# Designing an antibody against a KTSC domain

The target is a KTSC domain-containing protein from an Acidobacteriota bacterium, possibly just one domain of that protein.

Target sequence: MPRAKKRTNRQRVKSSVIATVGYDAGDRRLEVAFHNGRVYAYLDVPASVYEKLVTAESVGKVFNEEVRPHYKAELVEDAVRV

The binder is an antibody Fv, and its starting chains are: VH: DVQLQESGPSLVKPSQTLSLTCSVTGDSITSRAWSWIRKFPGNRLEYMGFVSYGGETYYNPSLKSRISITRDTSKNQYYLDLNSVTTEDTATYYCANTNRPYWGQGTLVTVSA VL: DIVLTQSPATLSVTPGNSVSLSCRASQSIGRALHWYQQKSHESPRLLIKYASERVSGIPSRFSGSGSGTDFTLSINSVETEDFGMYFCQQPGEIFDTFGGGTKLEIK

A model of the two together, with the target as the first chain:
């Protein structure tokens, strides 16, 4: 399967765990980059969950409660440095 | 070519601080996260912690009160300090980036009176 | 917290025979599971990434399978250079988790 793909634009967030977050509404794909340099993509994520995440007082808490337990994750290859 | 090399003493006395250096060549230390990982005599691996590309540090809770990771961007080096060691800290210590991966060759540190 | 449990702890095999090594995750990790080989006095060597993708340069007798919680590393026709430690690794969001390892030794 070819790996050609559009890149998801990610924005920085204030979190001890999460470095950047990006969302592709067409694919319902949430990308979360962590401070260790890894990126996970979360699949079939509603836009409302993304909006809750990026507007939260604690991005990490919302991620742990609203994203991680509910959506299938794929480990993405090393993130391109931003 | 990225290379990691550990250096430091091979013998440390109990209650002292274990201090190691990782020298990184072939890449800037600020472009990646860099880790310390150790392997005990029974072959169990423990992820100790890392310093992020931005210089923030993250420590395994099992070591939190004893571990410090620092870096010197001008020397392209990062460091491990592990305080108050006991014989149970005897292990081979690796500097690493497990995303690529890159591993140093490892250095055995024995804690003995 | 993810725990990886490898079994068996030690596996004795005559060269030429085939073996399978198990790694079980305490919760689903999808295909985010890598396999390493480590021989005495060497650094860990990545064999398989993402449960089943053999790294370039790794002999085809190594293969990986599984997803979710159960993962297997298979070595067909073990060669003498294959003896050593094998461990699985989950590339975590903050820290890596390693399995306890399987020692592959000559019977």
């Amino acid at each position: 399967m070819p790996r050609a793909k559009k890149r998801t634009n990610r924005q920085r967030v204030k979190s001890s765990v999460i470095a950047t977050v990006g969302y592709d509404a067409g694919d319902r794909r949430l990308e979360v980059a962590f401070h260790n340099g890894r990126v996970y993509a979360y699949l079939d994520v509603p836009a409302s969950v993304y909006e809750k995440l990026v507007t939260a007082e604690s991005v990490g808490k919302v991620f742990n409660e609203e994203v991680r337990p509910h959506y299938k994750a794929e480990l993405v290859e090393d993130a391109v440095r931003v | 070519d990225v290379q990691l090399q550990e250096s430091g003493p091979s013998l440390v006395k109990p209650s002292q601080t274990l201090s190691l250096t990782c020298s990184v060549t072939g890449d800037s230390i600020t472009s990646r996260a860099w880790s310390w990982i150790r392997k005990f005599p029974g072959n169990r691996l423990e992820y100790m912690g890392f310093v992020s590309y931005g210089g923030e540090t993250y420590y395994n809770p099992s070591l939190k009160s004893r571990i410090s990771i620092t870096r010197d961007t001008s020397k392209n080096q990062y460091y491990l300090d592990l305080n108050s060691v006991t014989t149970e800290d005897t292990a081979t210590y690796y500097c690493a980036n497990t995303n690529r991966p890159y591993w140093g060759q490892g250095t055995l540190v024995t804690v003995s009176a | 917290d993810i725990v990886l449990t490898q079994s068996p702890a030690t596996l004795s095999v005559t060269p030429g025979n085939s073996v399978s090594l198990s790694c079980r995750a305490s919760q689903s990790i999808g295909r985010a599971l890598h396999w390493y080989q480590q021989k005495s006095h060497e650094s860990p060597r990545l064999l398989i990434k993402y449960a089943s993708e053999r790294v370039s340069g790794i002999p085809s007798r190594f293969s990986g399978s599984g997803s979710g919680t159960d993962f297997t590393l298979s070595i067909n026709s073990v060669e003498t250079e294959d003896f050593g430690m094998y461990f699985c690794q989950q590339p975590g969001e903050i820290f890596d988790t390693f399995g306890g390892g399987t020692k592959l030794e000559i019977k």

The site combines strand residues Phe34, Arg38, Tyr40, Tyr42 and Leu75, loop residues such as Val17, His35, Asn36, Glu77 and Asp78, and helical Arg68. Binder residues are labelled heavy or light, and unlabelled residues belong to the target. Numbering runs sequentially along each chain rather than following an antibody scheme.

Every structure and binding outcome here is computed, not measured. Each candidate is compared with the parent, the best design up to that point.

## 1. Heavy R32D and light A32G

Heavy Arg32, in CDR-H1, has no stable target contact, while light Ala32, in CDR-L1, packs against Leu75. Replacing both gives a large predicted gain, and this candidate becomes the parent.

Heavy Asp32 also lacks a stable contact, and light Gly32 only grazes Leu75. Elsewhere, heavy Ser52 meets His35, light Tyr50 hydrogen-bonds to the Asp78 backbone, and light Gln90 to Tyr40. Removing a methyl group may let the light chain settle better, but neither replacement can be credited alone.

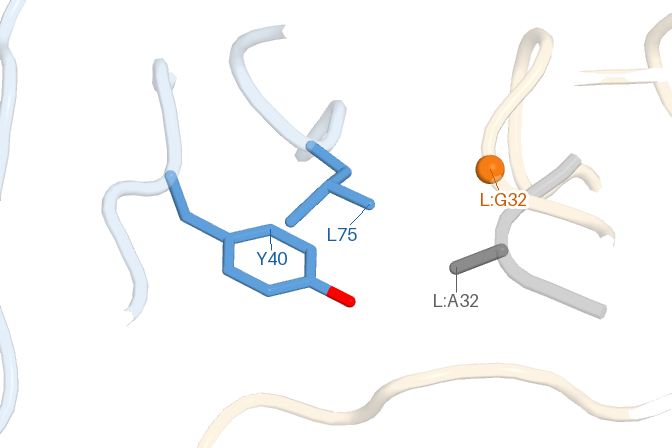
Light A32G is shown near target Tyr40 and Leu75, with the old side chain gray, the new one orange and target residues blue. Each close-up shows one of several predicted models, with close polar atoms joined by dashes; the text counts only contacts that most of the models share.

## 2. Light F95K

Light Phe95, in CDR-L3, just brushes Arg38. Lysine here is predicted to be helpful and is carried forward.

Light Lys95 only skims Asn36 and Arg38. Heavy Glu56 gains packing with His35, while heavy Tyr53 loses it and heavy Tyr58 releases Ser16. These contacts offer no clear explanation.

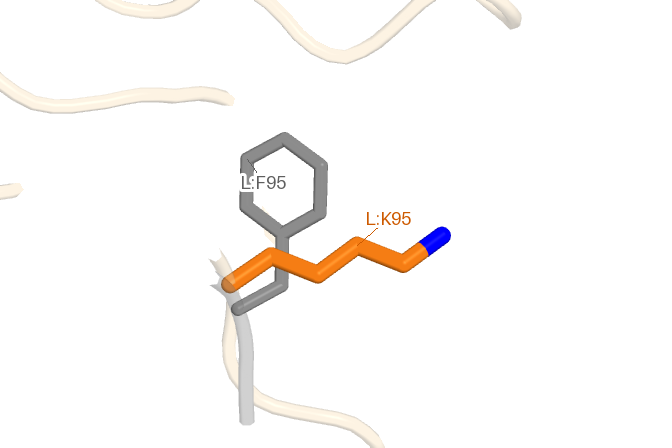
Light F95K is shown with no target residue close enough to draw.

## 3. Light R31F and light P91K

Light Arg31 forms a salt bridge with Glu77. Light Pro91 packs against Arg38 and Leu75, and its backbone hydrogen-bonds to Tyr40. The candidate comes out far behind in the prediction and is dropped.

No reliable binding arrangement emerges. Phenylalanine cannot form the salt bridge, and lysine would bring positive charge near Arg38; either could be responsible.

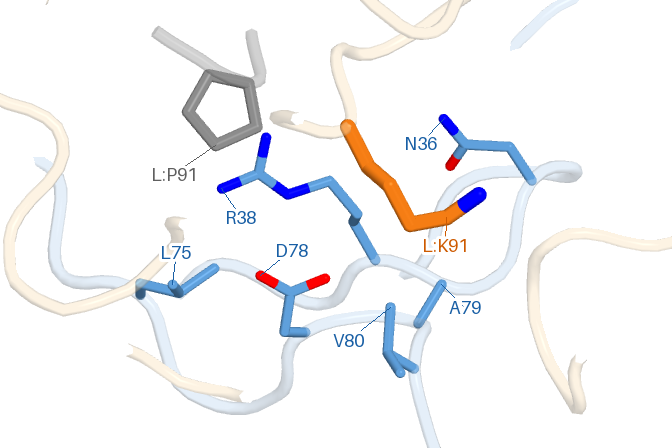
Light P91K is shown with target Asn36, Arg38, Leu75 and Asp78.

## 4. Light Y50A

Light Tyr50, in CDR-L2, lies against Leu75 and Glu77 and hydrogen-bonds to the Asp78 backbone. The predicted effect of alanine is strongly negative, so the parent stays.

Light Ala50 makes no lasting contact. The binder shifts, losing the light Arg31 salt bridge and the light Gln90 hydrogen bond. The aromatic ring probably helps position this side of the interface.

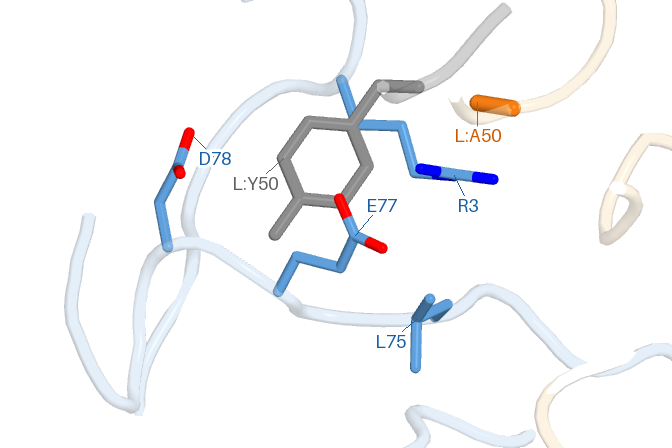
Light Y50A is shown with target Leu75, Glu77 and Asp78.

## 5. Heavy D32R and light K95F

Heavy Asp32 now grazes Arg81, and light Lys95 skims Asn36 and Arg38. Restoring both starting residues causes a large predicted loss, and neither reversal is kept.

Heavy Arg32 finds no stable partner, light Phe95 brushes Arg38, and heavy Glu56 leaves His35. The loss exceeds the gain from light F95K, hinting that heavy Asp32 also matters, perhaps because negative charge suits the neighborhood of Arg81.

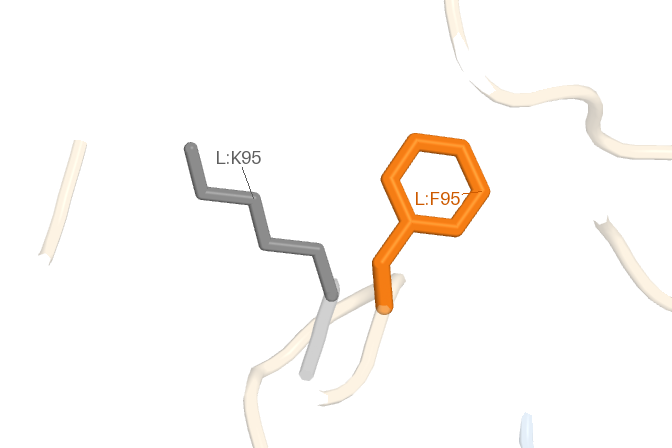
Light K95F is shown without target residues, as none lies close enough.

## 6. Light G92L

Light Gly92, in CDR-L3, makes backbone hydrogen bonds to Asn36 and Arg38. Leucine is predicted to be very harmful and is discarded.

Light Leu92 keeps only the Arg38 bond, although light Ile94 gains packing with Val17 and Phe34. Glycine may allow a close approach or backbone shape that a bulky residue cannot match.

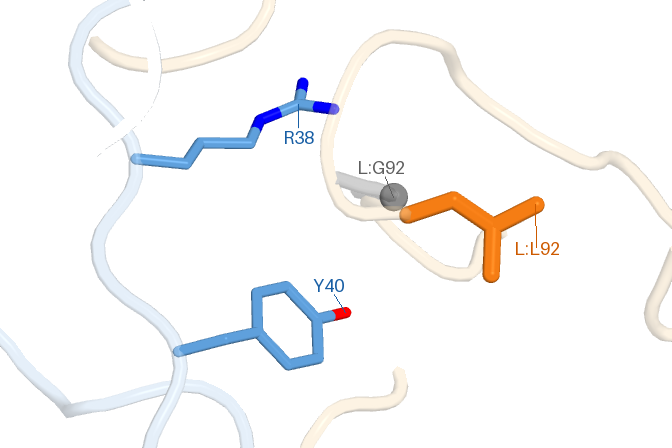
Light G92L is shown beside target Arg38 and Tyr40.

## 7. Heavy S52D

Heavy Ser52, in CDR-H2, rests against His35. With aspartate, the prediction puts the candidate far behind the parent, which remains in place.

The complex cannot be modelled with confidence. A larger, charged group may be hard to accommodate so close to the target loop.

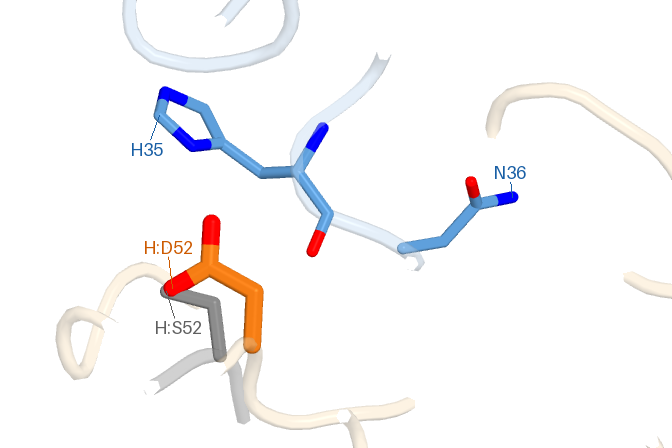
Heavy S52D is laid onto the parent's pose beside target His35 and Asn36.

## 8. Light G32N

Light Gly32 makes only glancing contact with Leu75. Asparagine brings a predicted loss, so glycine stays.

Light Asn32 packs against Leu75, but light Tyr50 loses its bond to Asp78. Alanine gave the same pattern in the starting design, suggesting that a side chain here hinders the fit nearby.

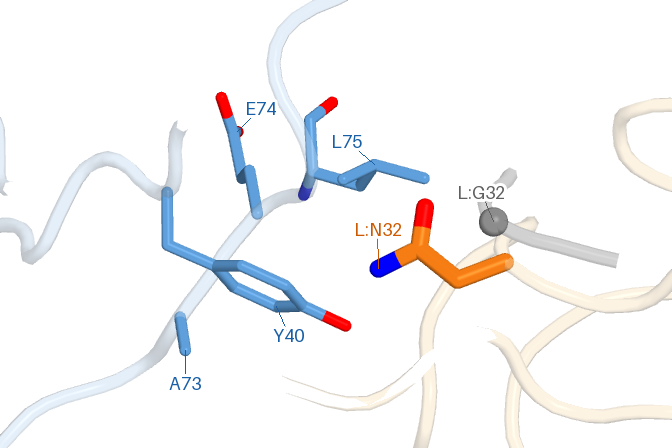
Light G32N is shown with target Tyr40, Ala73, Glu74 and Leu75.

## 9. Heavy Y53P and light G92F

Heavy Tyr53, in CDR-H2, packs against Arg81, and light Gly92 bonds through its backbone to Asn36 and Arg38. Together the replacements have a strongly negative predicted effect and are set aside.

Heavy Pro53 scarcely reaches His35. Light Phe92 trades both bonds for one to Tyr40 and packs against Tyr40 and Ala73. Light Tyr50 and Gln90 lose hydrogen bonds, and light Pro91 leaves Leu75. Bulk at light position 92 again looks disruptive, though the proline may contribute.

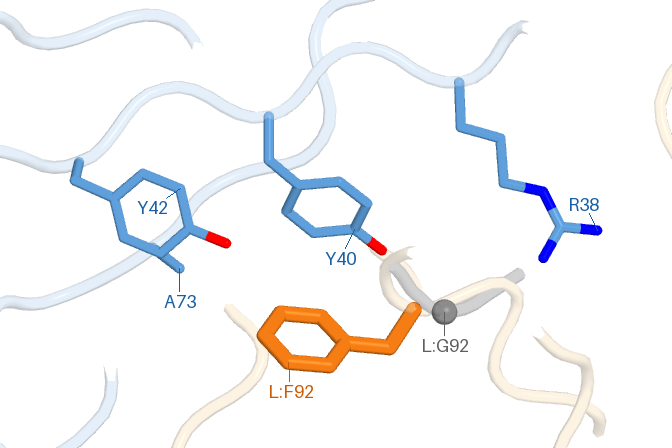
Light G92F is shown among target Arg38, Tyr40, Tyr42 and Ala73.

## 10. Heavy S52F

Heavy Ser52 sits against His35. Substituting phenylalanine produces a large predicted loss, leaving the parent unchanged.

As with aspartate, no dependable pose is found. Since a charged and a hydrophobic replacement fare alike, limited space is the simplest inference.

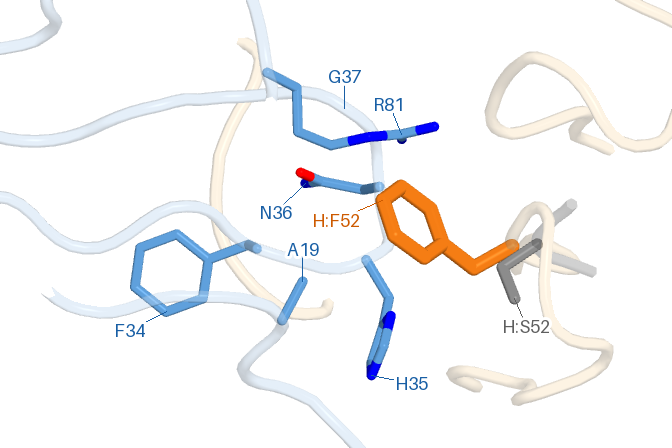
Heavy S52F is overlaid on the parent's pose near target Phe34, His35, Asn36, Gly37 and Arg81.

## 11. Heavy S31N and light G32N

Heavy Ser31 grazes Arg81, as light Gly32 does Leu75. This pair comes out behind in the prediction and is not retained.

Heavy Asn31 gains a backbone hydrogen bond to Arg81, and light Asn32 packs against Leu75, but light Tyr50 and Gln90 lose their hydrogen bonds. The result resembles light G32N alone, so the heavy replacement apparently offers no rescue.

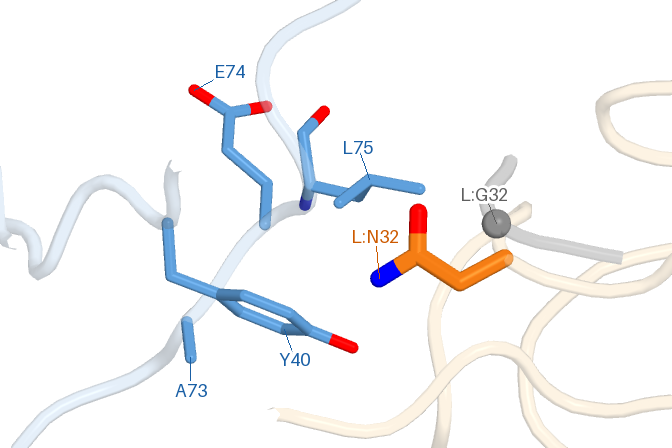
Light G32N, one of this candidate's two replacements, is shown near target Tyr40, Ala73, Glu74 and Leu75.

## 12. Light E53T and light I94L

Light Glu53, in CDR-L2, lies near the similarly charged Glu77 and Asp78. Light Ile94, in CDR-L3, only brushes Asn36. The candidate comes out ahead in the prediction and becomes the parent.

Light Thr53 has no stable contact, while light Leu94 packs against Val17 and Phe34. Heavy Tyr53 regains His35. Light Gly92 loses its Asn36 bond, so that bond appears dispensable. Reduced repulsion and better hydrophobic packing are both plausible causes.

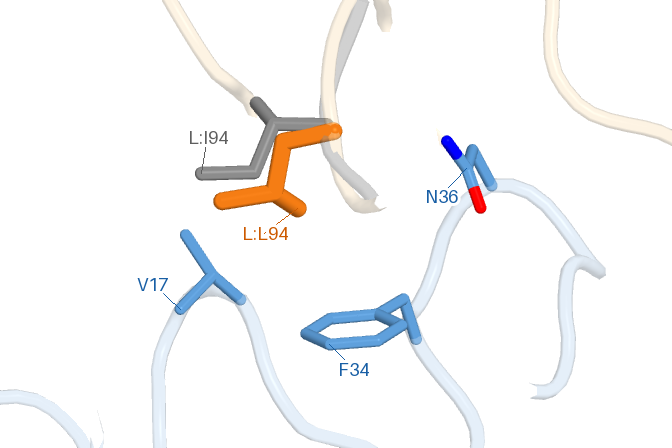
Light I94L is shown with target Val17, Phe34 and Asn36.

## 13. Light Y50N and light P91M

Light Tyr50 contacts Leu75, Glu77 and the Asp78 backbone; light Pro91 contacts Arg38, Leu75 and Tyr40. Replacing them is predicted to be very harmful, and the parent stands.

Light Asn50 retains only the Glu77 packing, whereas light Met91 preserves proline's contacts. Given the alanine result, the missing ring is the likelier cause, although proline's rigidity may matter too.

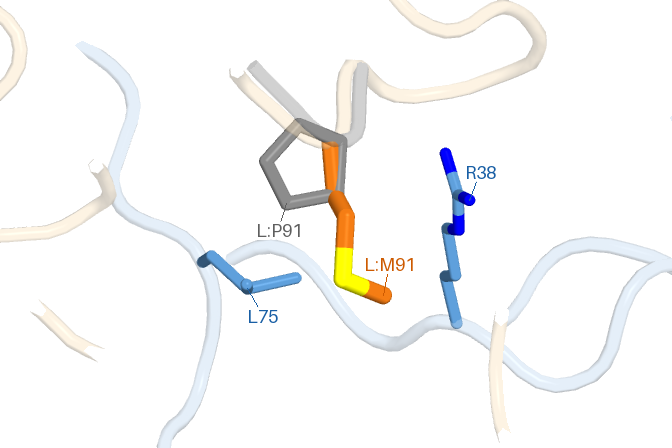
Light P91M is shown against target Arg38 and Leu75.

## 14. Heavy Y53S and light G30A

Heavy Tyr53 now packs against His35, Gly37 and Arg81, while light Gly30 has no stable contact. The replacements are predicted to be harmless, but without a gain they are not kept.

Heavy Ser53 loses those contacts, and light Ala30 skims Ala73 and Glu74. Light Tyr50 also loses its Leu75 packing and Asp78 bond. The contacts do not explain this tolerance, which cautions against treating any one as essential.

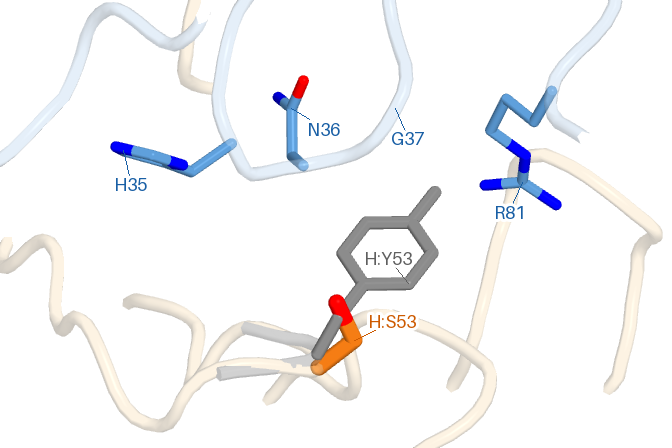
Heavy Y53S is shown with target His35, Asn36, Gly37 and Arg81.

## 15. Heavy E56Y and light L94I

Heavy Glu56 packs against His35, and light Leu94 against Val17 and Phe34. The predicted effect is neutral, so the parent is retained.

Heavy Tyr56 reaches Ser16 as well as His35, light Ile94 keeps only Val17, and light Gly92 recovers its Asn36 bond. Either isoleucine serves about as well as leucine, which would point to light E53T in candidate 12, or opposing effects cancel.

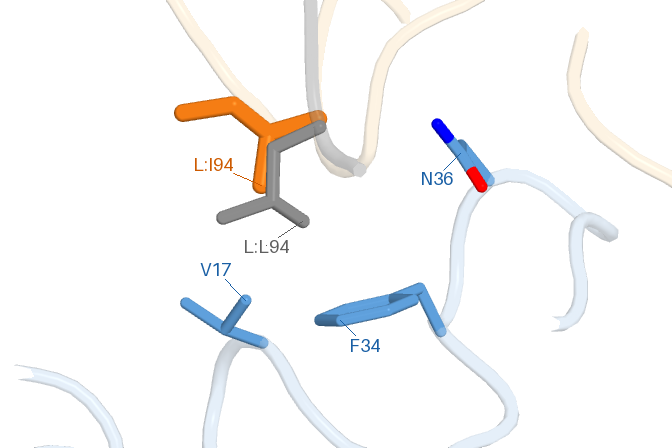
Light L94I is shown beside target Val17, Phe34 and Asn36.

## What the predictions favor

The best design is candidate 12, carrying heavy R32D and light A32G, E53T, I94L and F95K. It has a confidently modelled interface and a large predicted gain over the start.

Final sequences: VH: DVQLQESGPSLVKPSQTLSLTCSVTGDSITSDAWSWIRKFPGNRLEYMGFVSYGGETYYNPSLKSRISITRDTSKNQYYLDLNSVTTEDTATYYCANTNRPYWGQGTLVTVSA VL: DIVLTQSPATLSVTPGNSVSLSCRASQSIGRGLHWYQQKSHESPRLLIKYASTRVSGIPSRFSGSGSGTDFTLSINSVETEDFGMYFCQQPGELKDTFGGGTKLEIK

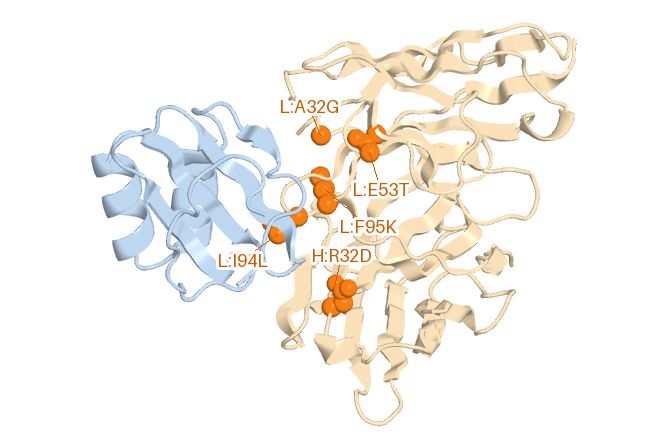
The final complex shows the target in pale blue, the binder in pale orange and side chains that differ from the start as orange spheres.

The modelled core surrounds Arg38, which hydrogen-bonds to heavy Thr98 and Asn99 and forms a salt bridge with light Asp96. Light Glu93 pairs with Arg68 and Tyr42, while heavy Ala33 and Phe50 cover the His35–Asn36 loop. These binder positions are never varied, so their importance is inferred from contacts alone.

The predictions favor tyrosine at light 50 beside Leu75, glycine at light 32 and 92, a small serine at heavy 52, and lysine over phenylalanine at light 95. Evidence from paired replacements more tentatively supports aspartate at heavy 32, a neutral residue at light 53, an aliphatic one at light 94, and keeping light Arg31 and Pro91. Heavy 53 and 56 appear more tolerant.

The changes to avoid are shrinking light Tyr50, enlarging the closely fitted small residues and, probably, placing negative charge near Glu77 and Asp78.